The target is a FAS1-like dehydratase domain-containing protein from bacteria, and the sequence used here may be just one domain of it.

Target sequence: MAKKLLVYDELEVGRKFKPATYTLTKETIGKYAEAVEDRNPLYLDEAQAKNSAFKGLISHPTTAAIYSLASIMTEGEMPPGGIHAKQFFEFHTPARPGDALTTTATVVDKYIKREKKYVVFETTTVNQKGEKIVTGKMTAIIPQ

The site has two parts. A target strand running from I83 to F91 offers its backbone for pairing, and beside it, helices and loops present a mixed polar and hydrophobic surface that includes D38, Y43, F54, P61 and T62. The binder is a 63-residue minibinder.

Starting design: MILEVKVKRFDDRAVITIKVKREDDEEKEFFEALKVASDLILELLGPNPDVVVVVEIDFEDEE

Co-folded model of the target and the binder:
């Protein structure tokens, strides 16, 4: 089933999105690293990763762009003409194989500037132990 | 296209600021910016839970 589109008037400040879970495995982490053409041993080579400061394999940091948006995407996709104006991330703890990452999201601001409709989303991603992995703030122009 | 990468370090955080020239494939530009920062994110983050790495990506329409 196709997802509906995000609509500016439906994105009230304070609106909370359904939590979404993203599961990491050695396989998914490695496939992602290959797809972004980053062969850092921290993503691919468990023996070398165990000898690193991280003491094991970790997820590629750019994966945060995927799982941070998962909660918002349960409610709809960017409409035509939508613009990603600004992105902010705070990285706290690396995500690892076996982690189940739960992301929550809230609309924290909306405003009109130069006739463009802006919405600001805040996201928080935690692992199964409740440890904070990454938080995000996304500013988008949503013309619908 | 990445126009600028700046890094500032503080006691409890490091801030990476990336300015990106907006082009047709916005999603690709966003991921390329994060990819450029990825090794820096890991190096600055380390295993120390008291340190936070902040990445700010700002899309510009001109240049």
């Amino acid at each position: 089933m196709a997802k509906k589109l995000l609509v500016y008037d439906e994105l009230e400040v304070g609106r909370k999105f359904k939590p979404a879970t993203y599961t990491l495995t050695k396989e998914t982490i490695g496939k992602y690293a290959e797809a972004v053409e980053d062969r850092n041993p921290l993503y691919l080579d468990e023996a070398q990763a165990k000898n690193s400061a991280f003491k094991g394999l970790i997820s590629h940091p750019t994966t945060a762009a995927i799982y941070s948006l998962a909660s918002i995407m349960t409610e709809g996709e960017m409409p035509p003409g939508g613009i990603h104006a600004k992105q902010f991330f705070e990285f706290h703890t690396p995500a690892r194989p076996g982690d189940a990452l739960t992301t929550t999201a809230t609309v924290v601001d909306k405003y009109i500037k130069r006739e463009k409709k802006y919405v600001v989303f805040e996201t928080t991603t935690v692992n199964q132990k409740g440890e904070k992995i990454v938080t995000g703030k996304m500013t988008a122009i949503i013309p619908q | 296209m990445i126009l600028e990468v700046k890094v500032k370090r503080f006691d409890d955080r490091a801030v990476i600021t990336i300015k990106v020239k907006r082009e047709d494939d916005e999603e690709k530009e966003f991921f390329e910016a994060l990819k450029v920062a990825s090794d820096l994110i890991l190096e600055l983050l380390g295993p120390n839970p008291d340190v936070v790495v902040v990445v700010e990506i700002d899309f510009e329409d001109e240049e």

The binder's third strand pairs with the target strand, while its helix lies across the neighboring surface. All structures here are computed, as is every verdict on whether a mutation helps, harms or preserves binding; nothing is measured.

In the K35E/V51I/V55I variant, predicted recognition of the target is poorer than for the starting design. On the helix, E35 gives up lysine's hydrogen bond to the target's V36 backbone and brings a negative charge near target D38, a plausible penalty. Loop residue 51 stays peripheral, and I55 keeps the strand pairing with target F89. No single mutation can be blamed.

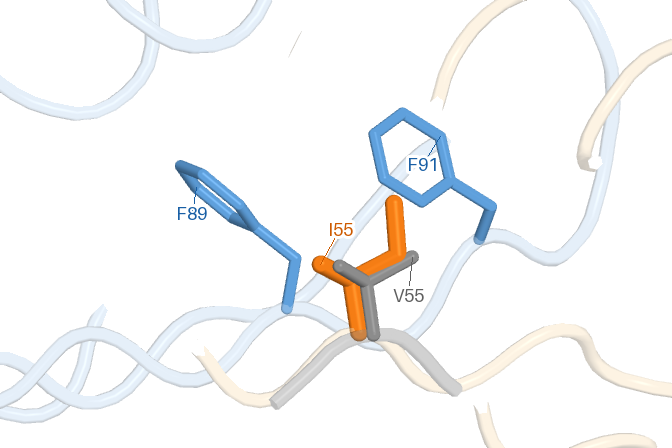
V55I beside target F89 and F91, with the old side chain in gray, the new one in orange and target residues in blue. These views use one predicted model apiece and draw its polar contacts as dashes; the text goes by what most predictions agree on, which may be fewer bonds.

V51A is likely a wash. This loop residue only grazes the target near H92, whether valine or alanine, so there seems to be little to lose by shortening it.

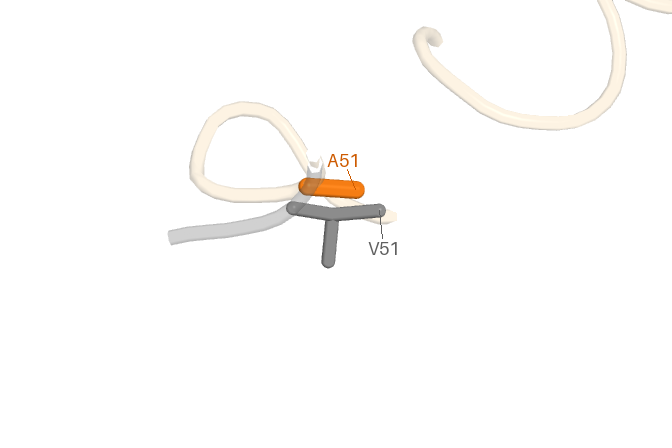
V51A, with no target residue near enough to draw.

Predicted binding strength for V54A is level with the starting design. On the third strand, alanine still rests against target F88 but no longer reaches E90, suggesting that valine's extra reach is dispensable.

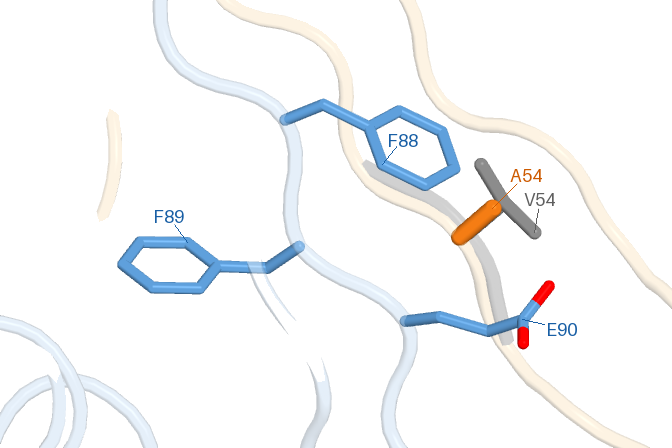
V54A with target F88, F89 and E90.

As far as modelled binding goes, I57E is severely detrimental. I57 pairs its backbone with target Q87, whereas the variant cannot be placed on the target reliably. Burying a charge in this part of the strand may be too costly, though there is no dependable structure to confirm it.

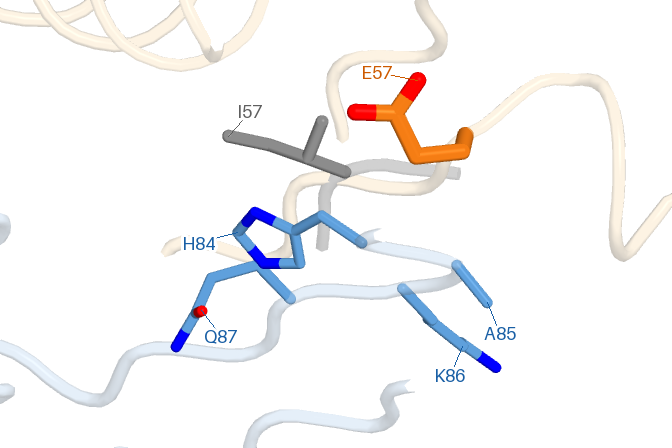
I57E, laid onto the earlier design's pose, with target H84, A85, K86 and Q87.

With K35L, recognition of the target is predicted to stay intact. Leucine trades the hydrogen bond to the target's V36 backbone for packing against V36 and T62, apparently an even exchange. The starting design remains the best design so far.

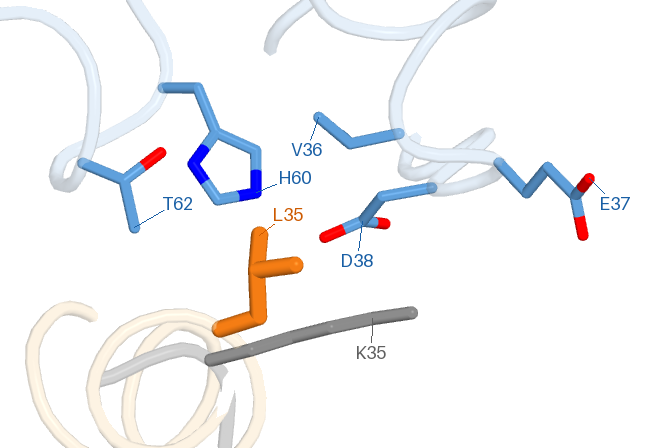
K35L with target V36, D38, H60 and T62.

E26N/S38Q/E63Q is likely an improvement, and all three mutations are carried forward. On the helix, S38 only rests against target P61, while the longer Q38 hydrogen-bonds to target Y43 and T62 and lies along H60 to T62. N26 keeps the bond to the target's H84 backbone, and terminal residue 63 makes no lasting contact in either form. Glutamine's reach into polar groups is a plausible explanation, but this round does not isolate it.

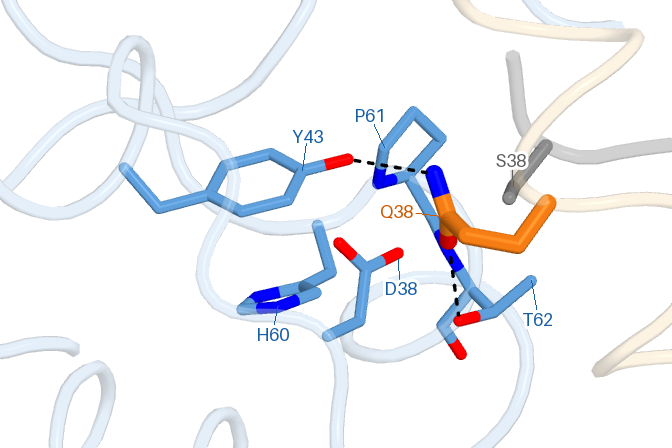
S38Q with target Y43, H60, P61 and T62.

Computed binding strength for L45M/V52D/E56R matches the best design so far. Helix residue 45 meets target F54 either way. On the strand, R56 gains packing against target F88, and D52 adds a hydrogen bond to target H92 but puts an acid beside target E90, where valine packs. Gains and costs may cancel, and the mutations are not kept.

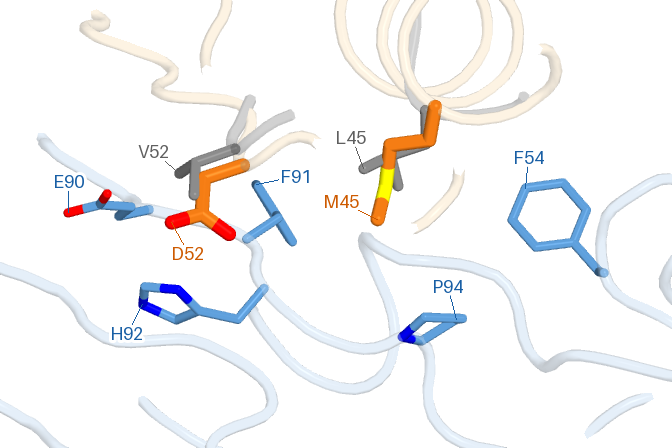
V52D and L45M with target F54, E90 and H92.

For predicted binding, N26T/Q38T/L42E is detrimental. All three sit on the helix. T26 loses the bond to the target's H84 backbone, and T38 loses those to target Y43 and T62. E42 exchanges leucine's packing for a hydrogen bond to target Y43, but its charge lies near target D38. Lost bonds and repulsion could both contribute.

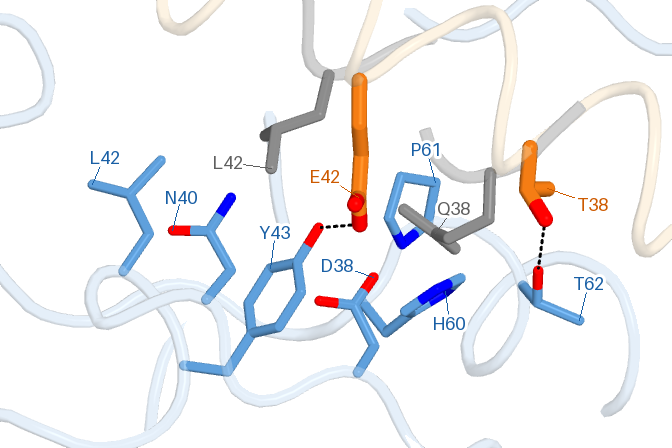
Q38T and L42E with target D38, Y43, H60 and T62.

In the V55Y variant, modelled recognition is far poorer. V55 pairs with target F89 and nestles against F91. With tyrosine, the binder shifts and position 55 pairs with target Q87 instead. The ring is probably too bulky for the original strand register.

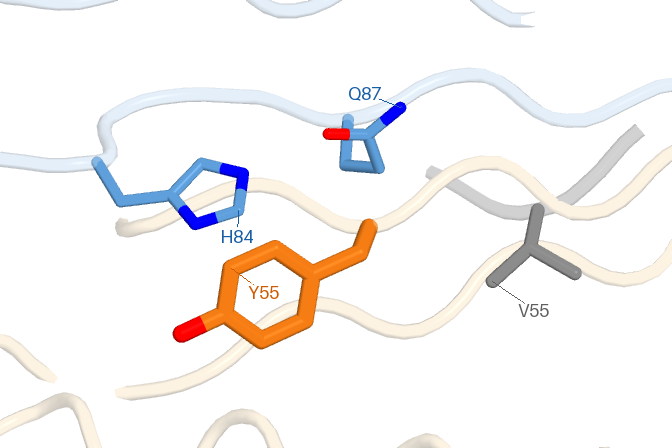
V55Y, with the old binder laid onto the new pose, beside target H84 and Q87.

E56N/F59Y/E62W likely makes no net difference and is set aside. In the tail, W62 packs against target I83, A85, K116 and I141, where glutamate only brushes R114, and on the strand N56 settles against target F88. However, Y59 loses the backbone bond to target A85 and the contact with H84, which may offset the added packing.

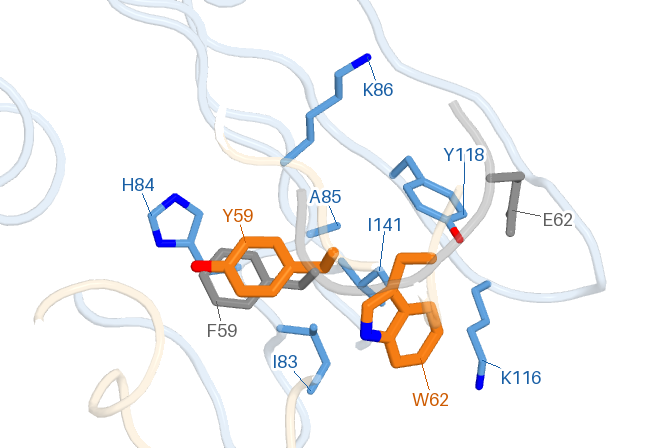
F59Y and E62W with target I83, H84, A85, K116 and I141.

Expected binding strength for R22I is level with the best design so far, which stays unchanged. This loop mutation removes a positive charge near target K116 but also most of arginine's packing against target I83 and A85, so the effects may balance.

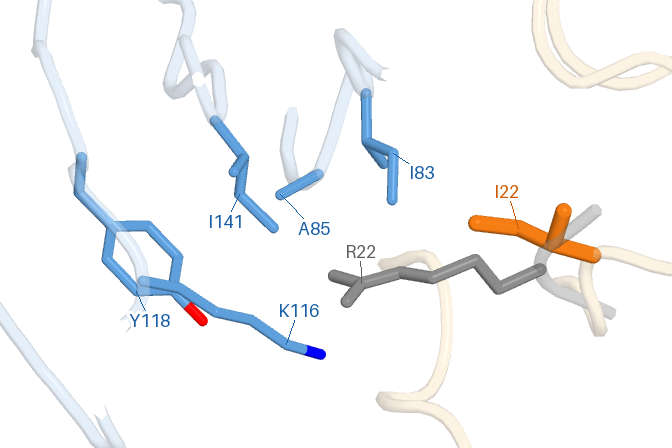
R22I with target I83, A85 and K116.

D61W is strongly detrimental to predicted binding. The tail loses a salt bridge to target R114, and tryptophan lies against target I83 and K116 instead. Binder R22, F30 and L34 also lose contacts, suggesting that the ring disturbs the wider fit as well as removing a charge pair.

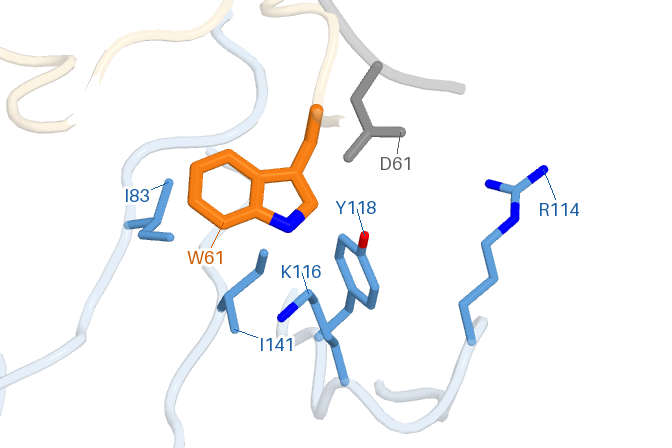
D61W with target I83, R114 and K116.

In the I41A/V52L/D61M variant, computed recognition is poorer. Alanine removes the helix's contact from position 41 to target P61 and F91, and L52 retains target H92 but not E90. M61 again swaps the salt bridge to target R114 for hydrophobic contact. Binder Q38 also loses hydrogen bonds, so several causes are plausible.

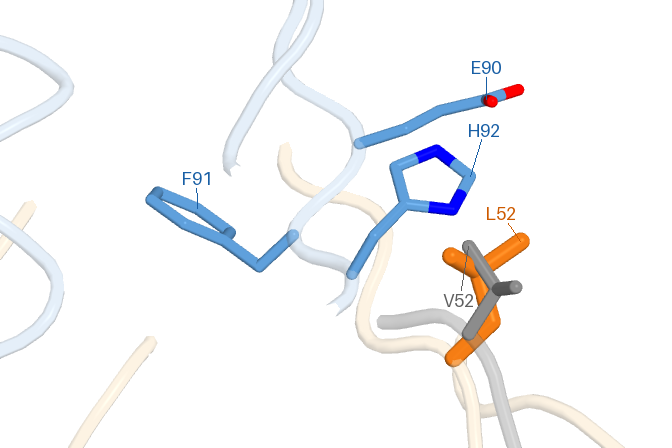
V52L with target E90, F91 and H92.

V53L is likely a setback. This strand residue keeps its backbone bond to target F91, and leucine even adds packing there. The contacts do not explain the result.

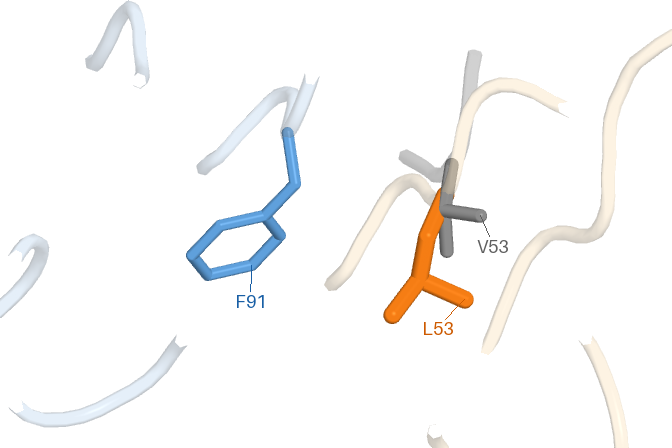
V53L with target F91.

Predicted binding strength for Q38I is lower than for the best design so far. Isoleucine still touches target H60, but its side chain cannot hydrogen-bond to target Y43 or T62. This single mutation supports the inference that glutamine's polar tip matters here.

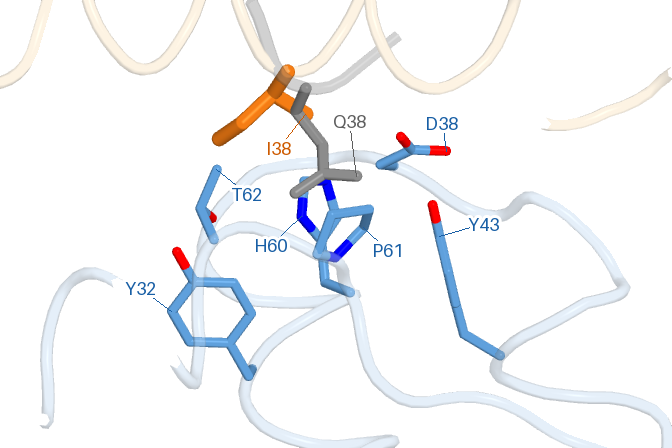
Q38I with target Y43, H60, P61 and T62.

As far as modelled binding goes, L42T is beneficial, and it is carried forward. The binder's leucine lies against the target's L42, Y43 and F54, whereas threonine hydrogen-bonds to target D38, Y43 and H60. One helical turn away, binder Q38 exchanges its bond to target Y43 for one to Y32. A small, neutral hydroxyl group seems to satisfy this polar patch without the repulsion glutamate would bring.

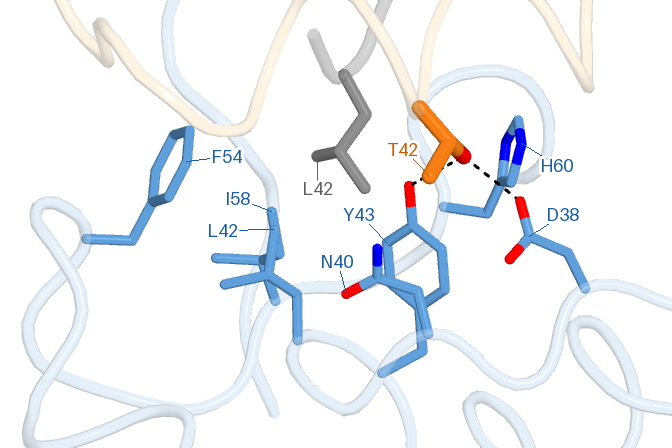
L42T with target D38, N40, Y43 and H60.

With Q38S/T42L/V54I, recognition is predicted to be poorer. Positions 38 and 42 revert to their starting residues, keeping some packing but losing their hydrogen bonds to the target. I54 touches target F88 and E90 just as valine does, so the helix reversions are the likelier cause, although they are not isolated.

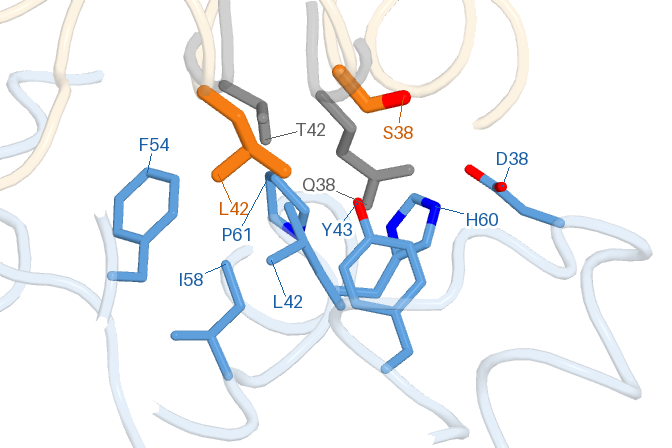
T42L and Q38S, with the old binder laid onto the new pose, beside target D38, Y43, H60 and P61.

F59L is likely an improvement and is kept. Just past the third strand, leucine preserves phenylalanine's backbone bond and packing with target A85. The gains appear nearby: binder E60 adds a backbone bond to target A85 and contact with K86, and binder E56 meets target F88. The smaller side chain may let the strand pairing extend.

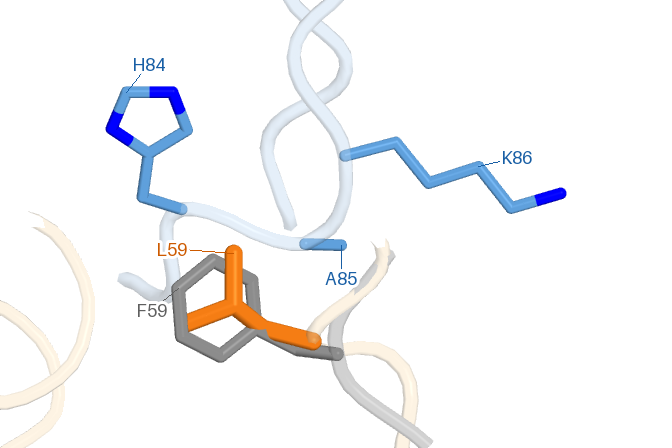
F59L with target H84, A85 and K86.

The best design overall carries E26N/S38Q/L42T/F59L/E63Q. It is predicted to bind far better than the starting design, and its interface is modelled with confidence.

Final design: MILEVKVKRFDDRAVITIKVKREDDNEKEFFEALKVAQDLITELLGPNPDVVVVVEIDLEDEQ

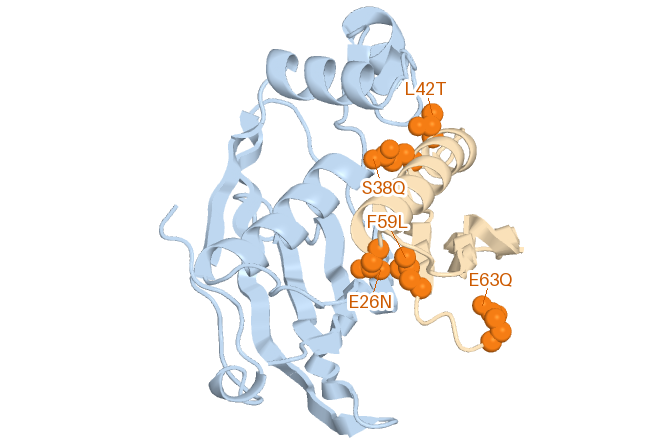
The whole final complex, with the target in pale blue, the binder in pale orange and side chains that differ from the start as orange spheres.

The predictions favor a binder that pairs along the target strand, with binder V53, V55 and I57 bonded to the backbones of target F91, F89 and Q87, and binder L59 and E60 to target A85. Modest aliphatic side chains suit this stretch: valine at 53 and 55, isoleucine at 57 and leucine at 59. On the helix, they favor neutral hydrogen-bonding residues, a long glutamine at 38 and a short threonine at 42, facing target Y32, D38, Y43 and T62. Hydrophobic binder residues F30, L34, I41 and L45 supply the surrounding packing, and acids in the tail meet target K86, K113 and R114. Binder positions 22, 35, 51 and 54 tolerate the single mutations tried.

The predictions argue most strongly against glutamate at 57, tyrosine at 55 and tryptophan at 61, even though in the final model it is binder E62 that pairs with target R114. They also disfavor leucine at 53 and the loss of hydrogen bonding at 38 or 42. On the weaker evidence of combined mutations, they count against trimming binder I41 to alanine or placing acids at 35 or 42, close to target D38.